Interviewer: A phenylalanine on a loop stands out at this site on CheD, a probable chemoreceptor glutamine deamidase from Ferroacidibacillus organovorans.

The target sequence is: MVIVKVGMADAAVAHAPNVLRTLGLGSCVGIALYDPHVKVAGLSHIMLPSSVGHHDGNPAKYANTGVPHLLELMEREGARRSRIKAKIAGGAQMFHSAALPDVARVGPRNVEAVRAILHAAAIEIIAQEVGGSIGRTVELDAETGLYHIRTAMAPPYTV

The starting minibinder, 63 residues long, is: MSRRRYSLEEILRMLDVVVLFDAYLYVRRAPADEEAREELEEALSKLTPEQREKYEQLRRELQ

This is the structural model for those sequences.
């Protein structure tokens, strides 16, 4: 069993019995995609809702480009879109500042964008652990498809 | 009296800062998570001077 680390604005795929992990989901969303037939898991750590107006060339950073990118990676490893289900976590609002405009409420905007792109891709979301005001660390187990969620303030749990 | 208006370009640069400040708040509550701290430090090193200044302003404001 190997833990595959997924950094901010990054994505990776793993086969059983490996585990994908990403840390520090504040307003970011950890998008877990899983094909249980071939036991191929994908995890994306998106930071922002839309690539429009950004020029960094990183599809994994944004919800609208990150989901297609992760699907392509998973398909190269034998997954099929018709079998893939999604679980998502993150998208918190961890602070408020009067100095910031409403559009800087990145957490809720990320959740809405991820839901929209998964819906457009016809991928069912079977678990959502989103919003709130606390950060999360997540692990996706390629053997089981279970999504383990840990915060600083409570015991870990699984969806 | 009106709130400060931001250009689209300013808003886009600000969003990275907001996300990294959220990551800082996670690290602050989980100081034993060395890997998360290291990832945050690396991400912060890529900020422009203007973005770094905004990040530090948030740190001062929200302590």
């Amino acid at each position: 069993m190997v833990i595959v680390k997924v950094g901010m604005a990054d994505a990776a795929v793993a086969h059983a019995p490996n585990v994908l992990r990403t840390l520090g989901l504040g307003s970011c969303v950890g998008i877990a995609l899983y094909d249980p037939h071939v036991k191929v898991a994908g995890l994306s750590h998106i930071m922002l809702p839309s690539s429009v107006g950004h020029h960094d060339g990183n599809p994994a950073k944004y919800a609208n480009t990150g989901v297609p990118h992760l699907l392509e990676l998973m398909e190269r490893e034998g997954a099929r879109r018709s079998r893939i289900k999604a679980k998502i976590a993150g998208g918190a609002q961890m602070f408020h500042s009067a100095a910031l405009p409403d559009v800087a409420r990145v957490g809720p905007r990320n959740v809405e964008a991820v839901r929209a792109i998964l819906h457009a891709a016809a991928i069912e979301i079977i678990a959502q652990e989103v919003g709130g005001s606390i950060g999360r660390t997540v692990e996706l187990d390629a053997e089981t498809g279970l999504y383990h969620i840990r915060t600083a303030m409570a015991p870990p749990y699984t969806v | 009296m009106s709130r400060r208006r931001y250009s689209l370009e300013e808003i886009l640069r600000m969003l990275d800062v907001v996300v990294l400040f959220d990551a800082y708040l996670y690290v602050r509550r989980a100081p034993a998570d060395e890997e998360a701290r290291e990832e945050l430090e690396e991400a912060l090193s890529k900020l422009t001077p203007e973005q770094r200044e905004k990040y530090e302003q948030l740190r001062r404001e929200l302590q």

How do they meet?

Designer: That phenylalanine, target F95, lies against the binder's second and fourth helices. Nearby, binder D22 hydrogen-bonds to target S27. All structures here are modeled, so every effect on binding is a prediction, not a measurement.

Interviewer: Call the best design so far the incumbent. What happens with the binder substitutions Y26V in helix 2 and E35D in helix 3?

Designer: They are predicted to boost binding, and this design becomes the incumbent. Valine gives up tyrosine's hydrogen bond to target T137 but stays against G24 and G135 and adds M94. The shorter aspartate keeps a salt bridge to target K5 while losing R21 and L23. Binder D22 also gains a hydrogen bond to the target's M94 backbone, so perhaps the helix seats better.

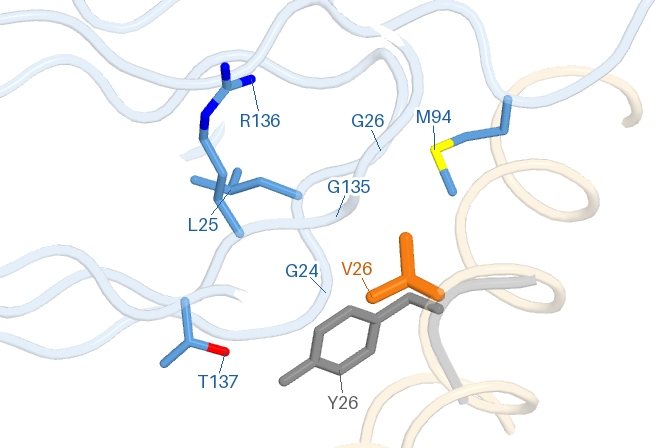
Y26V near target G24, M94, G135 and T137, with the old side chain gray, the new one orange and target residues blue. Dashes in these pictures mark polar contacts in a single prediction; the description keeps to bonds found in a majority of the models.

Interviewer: What about Y6W in the opening loop and F21Y in helix 2?

Designer: Predicted binding hardly changes, so the incumbent stays. Tryptophan loses tyrosine's hold on target P101 and the A99 backbone, which suggests those contacts are dispensable. At position 21, either aromatic ring rests against target F95.

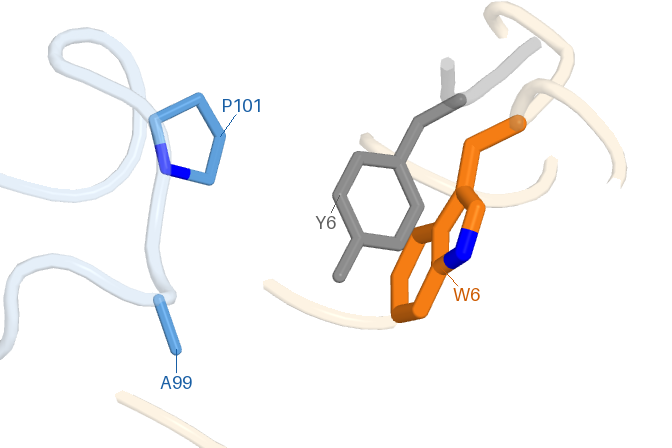
Y6W with target A99 and P101.

Interviewer: And L15F with D22W, both in helix 2?

Designer: That pair is predicted to diminish binding severely, leaving no reliable placement for the binder. In the incumbent, L15 sits against target L48 and A104, while D22 bonds to target S27 and M94. Bulky rings may not fit there, but either substitution could be responsible.

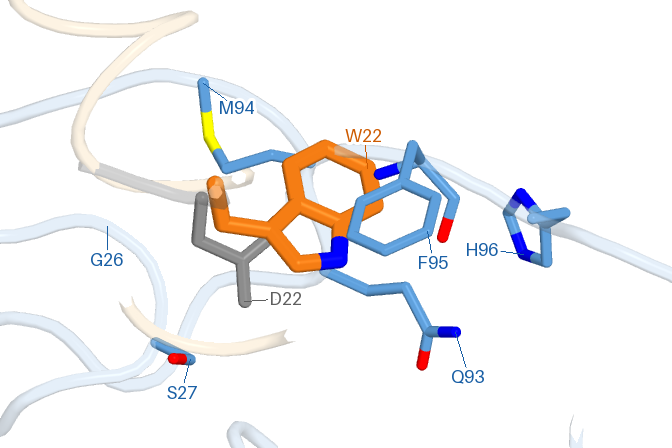
D22W laid onto the earlier design's pose, near target S27, M94 and F95.

Interviewer: How do L12F in helix 1 and V18T in helix 2 fare?

Designer: They are predicted to diminish binding. Phenylalanine loses leucine's contact with target G53 and H54, and other binder residues let go of target L100 and P101. Threonine still meets target F95, though its hydroxyl may be a poor match for that nonpolar ring.

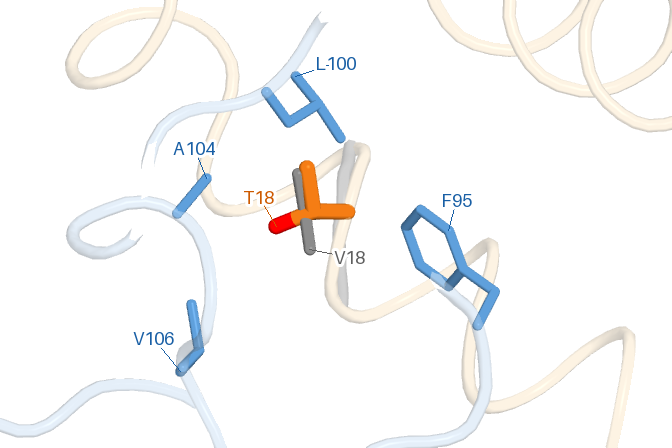
V18T among target F95, L100, A104 and V106.

Interviewer: What follows from M1H at the binder's tip and R29E in helix 2?

Designer: Binding is expected to stay about the same. Neither residue at position 1 has a lasting contact. Glutamate drops arginine's hydrogen bond to the target's S133 backbone and only grazes A152, so that bond appears to matter little.

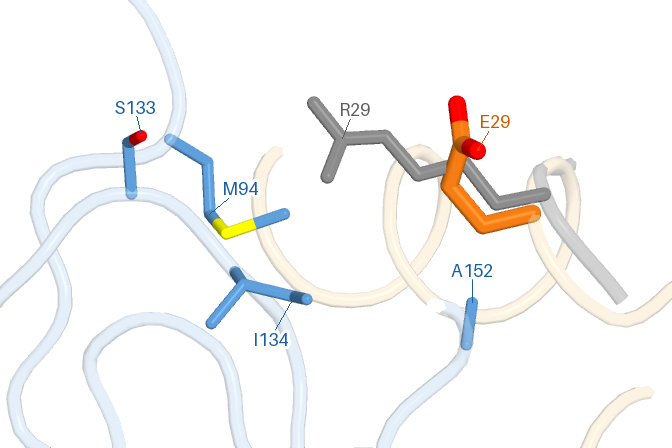
R29E with target M94, S133 and A152.

Interviewer: Take R3Y in the opening loop with A43M in helix 3.

Designer: The prediction is again level with the incumbent. Tyrosine loses arginine's contacts with target L100 and P101, while methionine reaches target M8 and M47, where alanine only brushes M8. A loss and a gain may cancel, or both may be minor.

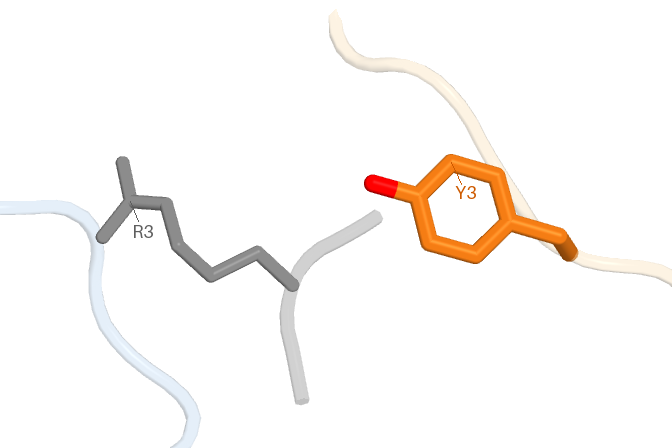
R3Y, with the old binder laid onto the new pose and no target residue close enough to draw.

Interviewer: What do M14R, between the first two helices, and V26T do?

Designer: Together they are predicted to diminish binding sharply. Arginine loses methionine's contact with target L100. Threonine stays on target G24 and G135 but leaves M94, as does the hydrogen bond from binder D22. Both substitutions put polar groups at nonpolar contacts, a plausible cost.

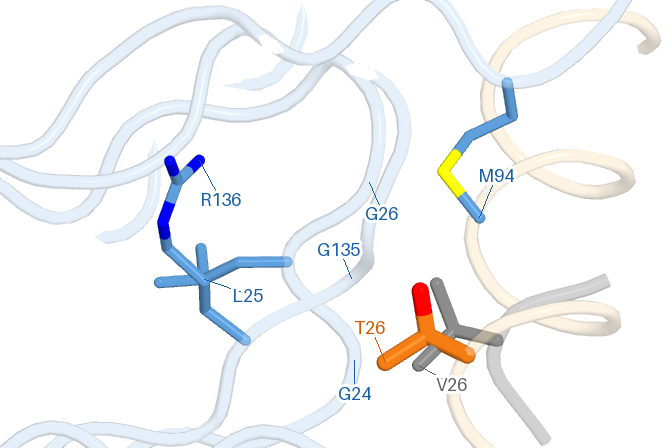
V26T beside target G24, M94 and G135.

Interviewer: How about F21W and D35K?

Designer: This design is predicted to diminish binding. Tryptophan still meets target F95, but lysine forfeits the salt bridge to target K5 and puts a positive charge near target R21. Repulsion is a likely contributor, although the larger ring may share the blame, and binder L12 also slips off target G53 and H54.

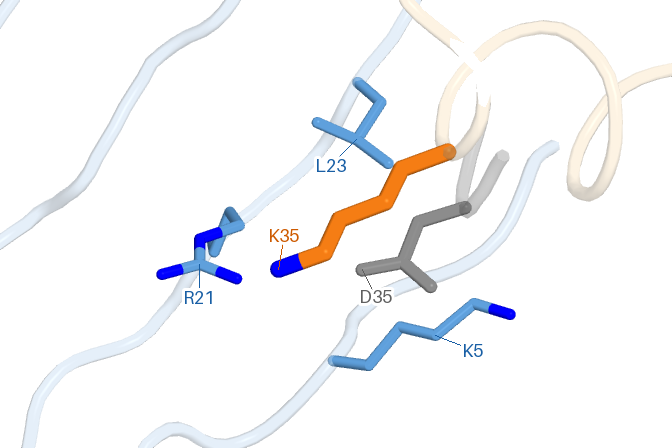
D35K with target K5, R21 and L23.

Interviewer: And two glycines, R3G in the loop and A23G in helix 2?

Designer: They are predicted to diminish binding greatly, and no dependable bound arrangement emerges. The incumbent's R3 touches target L100 and P101, but the R3Y design loses those contacts without evident harm. Binder A23 only skims target M8 and G24, so contacts explain little. Glycine's flexibility might destabilize the helix.

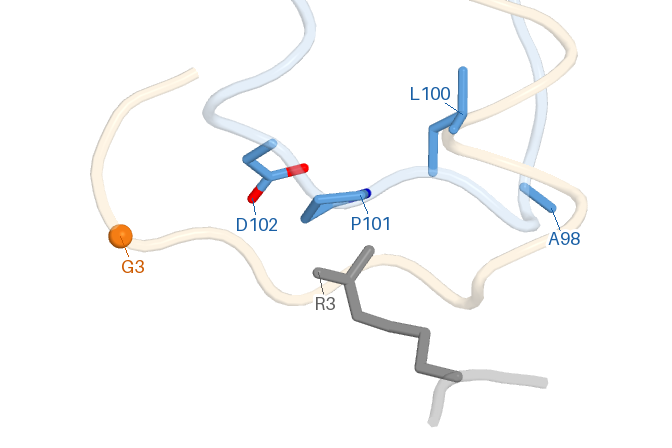
R3G laid onto the earlier design's pose, near target L100 and P101.

Interviewer: What if L15F comes with V19D, also in helix 2?

Designer: Expect a steep fall in predicted binding, with the binder's position left uncertain. Binder V19 normally nestles against target M47 and V106, where burying a charge would probably be costly. Both designs containing L15F fare badly, however, so aspartate cannot be singled out.

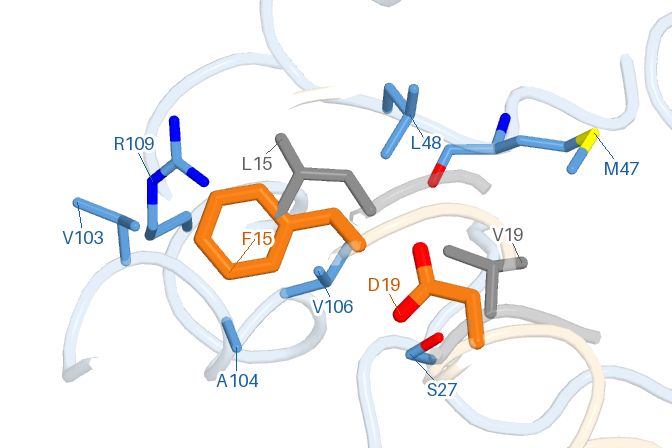
V19D and L15F laid onto the earlier design's pose, near target M47, L48, A104 and V106.

Interviewer: What comes of L12H with L15M?

Designer: The pair is predicted to diminish binding substantially. Yet histidine adds hydrogen bonds to target G53 and H54, and methionine keeps target L48 while trading A104 for P49 and V106. Binder D22 loses its bond to target M94, but that also happens harmlessly in the R29E design. The contacts do not explain this result.

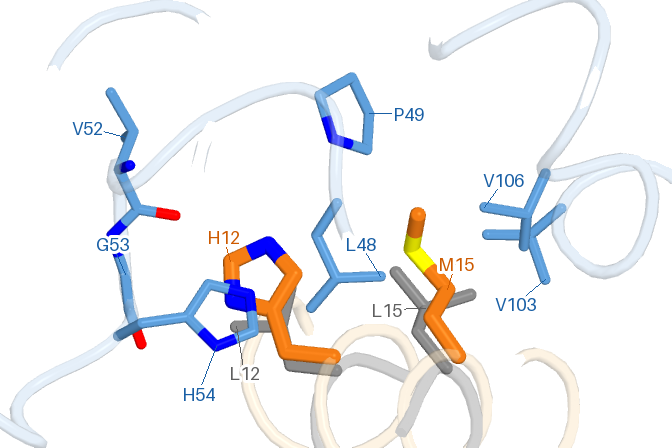
L15M and L12H with target L48, P49, G53, H54 and V106.

Interviewer: And L12V with D16E, near the start of helix 2?

Designer: Predicted binding is essentially unchanged. Glutamate preserves aspartate's salt bridge to target K61, suggesting that either acid can serve. The smaller valine keeps target H54 but no longer reaches G53.

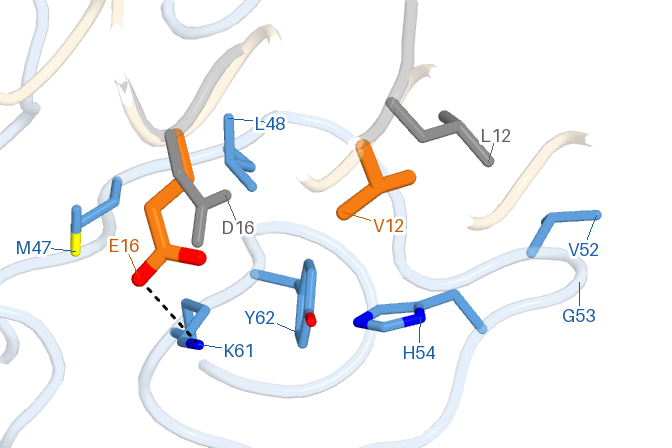
L12V and D16E near target G53, H54 and K61.

Interviewer: What about S2D in the opening loop, with D35E restoring the original glutamate?

Designer: The two make little predicted difference, so the incumbent keeps D35. Position 2 has no stable contact either way. Glutamate regains target L23 and the salt bridge to R21 without apparent benefit, which hints that Y26V drives the earlier gain.

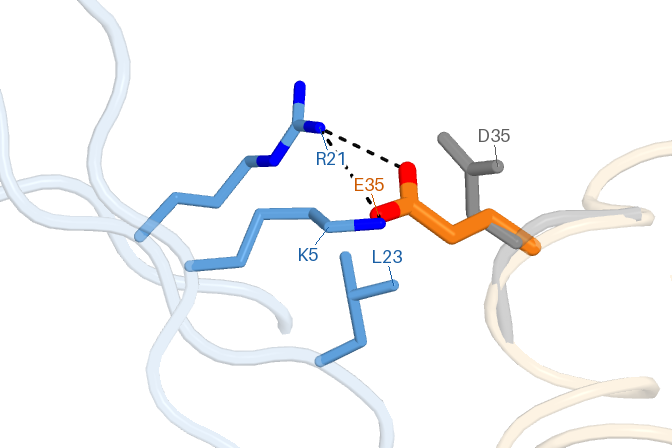
D35E beside target K5, R21 and L23.

Interviewer: How does the design with L15E and D22E compare?

Designer: It is predicted to diminish binding. Binder E15 keeps target L48, loses A104, and gains a hydrogen bond to H54 and a salt bridge to R109. Binder E22 still bonds to target S27 and M94 and adds the F95 backbone. These new bonds may not repay the cost of stripping water from a charge or accommodating a longer side chain.

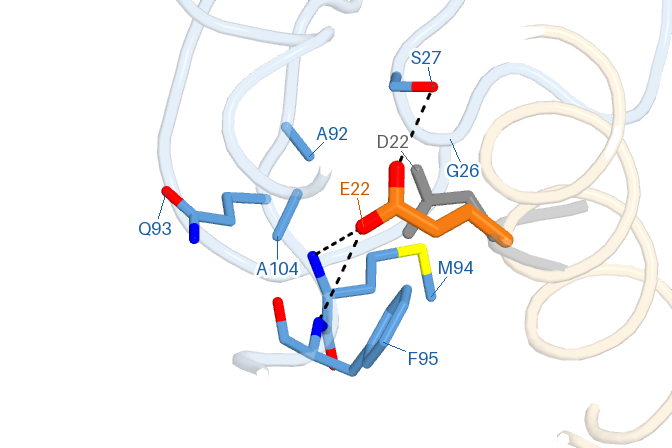
D22E with target S27, M94 and F95.

Interviewer: What happens with R29M and, in helix 3, A36M?

Designer: Modeled binding holds about steady. Binder M29 gives up arginine's bond to target S133 and only brushes A152 and M153. Binder M36 keeps alanine's contact with target L23 and extends to G24, so there seems to be room there but little to gain.

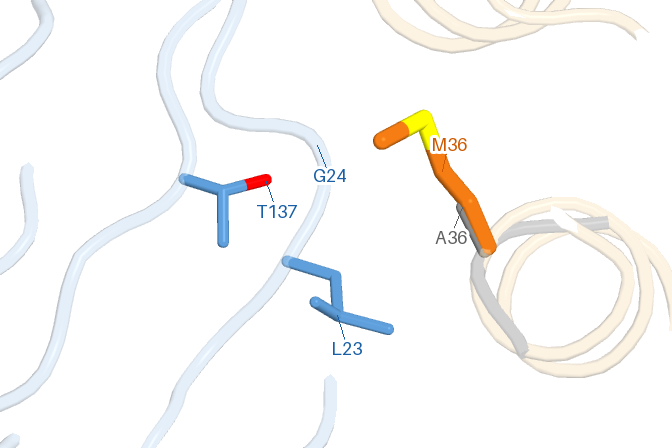
A36M near target L23, G24 and T137.

Interviewer: And L15P together with D35E?

Designer: This combination is predicted to boost binding, and both substitutions pass into the new incumbent. Proline meets target V103 in place of L48 and A104, while binder L12 leaves target G53 and gains F95, L100 and P101. Proline is often tolerated at a helix's start, and its rigid ring may reorient the preceding segment. Glutamate again reaches target R21 and L23 as well as K5. Since D35E is neutral alongside S2D, proline is the likelier cause, though it never appears alone.

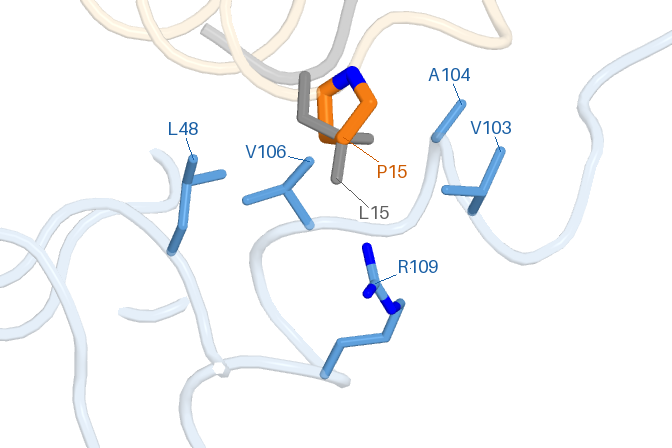
L15P with target L48, V103 and A104.

Interviewer: From there, what do V19T and V26W do?

Designer: They are predicted to diminish binding heavily. Threonine retains target M47 but loses valine's contacts with L48 and V106. Tryptophan stays on target G24 and G135 while exchanging M94 for R136. A hydroxyl in a greasy patch and a large ring against the target's backbone could each hurt.

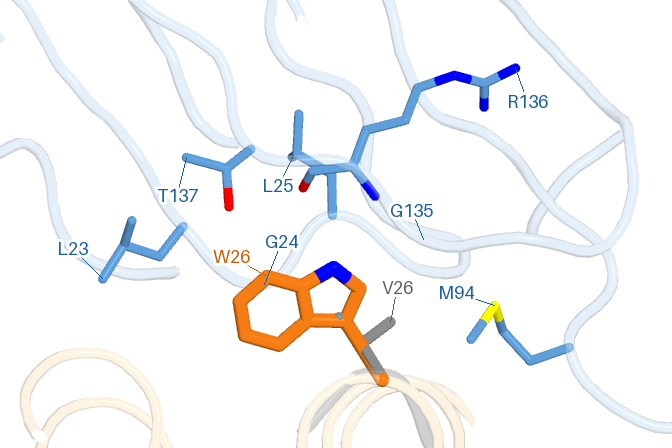
V26W among target G24, M94, G135 and R136.

Interviewer: Which design is best overall?

Designer: The one carrying L15P and Y26V, with position 35 back at its original glutamate. Relative to the start, it is predicted to boost binding greatly, and its interface is modeled with confidence.

Its sequence is: MSRRRYSLEEILRMPDVVVLFDAYLVVRRAPADEEAREELEEALSKLTPEQREKYEQLRRELQ

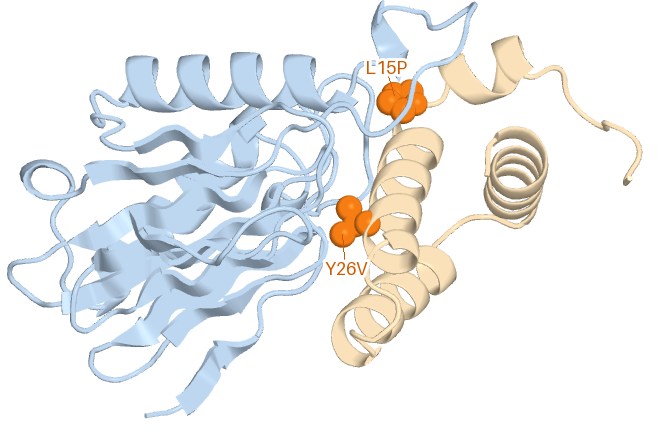
The whole final complex, with the target pale blue, the binder pale orange and side chains that differ from the start as orange spheres.

Interviewer: So what does this target want from a binder?

Designer: The predictions favor a largely nonpolar helix with a few well-placed acids. Binder L12, V18, F21, L25 and L62 gather around target F95, while binder V19 and L20 cover the patch formed by target M8, M47, L48 and V106. They favor a compact valine at binder position 26, against target G24, M94 and G135, and proline at 15, beside target V103. Among the acids, binder D22 hydrogen-bonds to target S27, and either aspartate or glutamate seems to serve at 16, facing target K61, and at 35, facing target K5.

Because the substitutions come in pairs, the cautions are inferences. The predictions disfavor polar side chains at binder positions 14, 18 and 19, threonine at 26, bulky rings at 15, 22 and 26, glycine within helix 2, and a positive charge at 35. Extra hydrogen bonds alone are no sign of stronger predicted binding.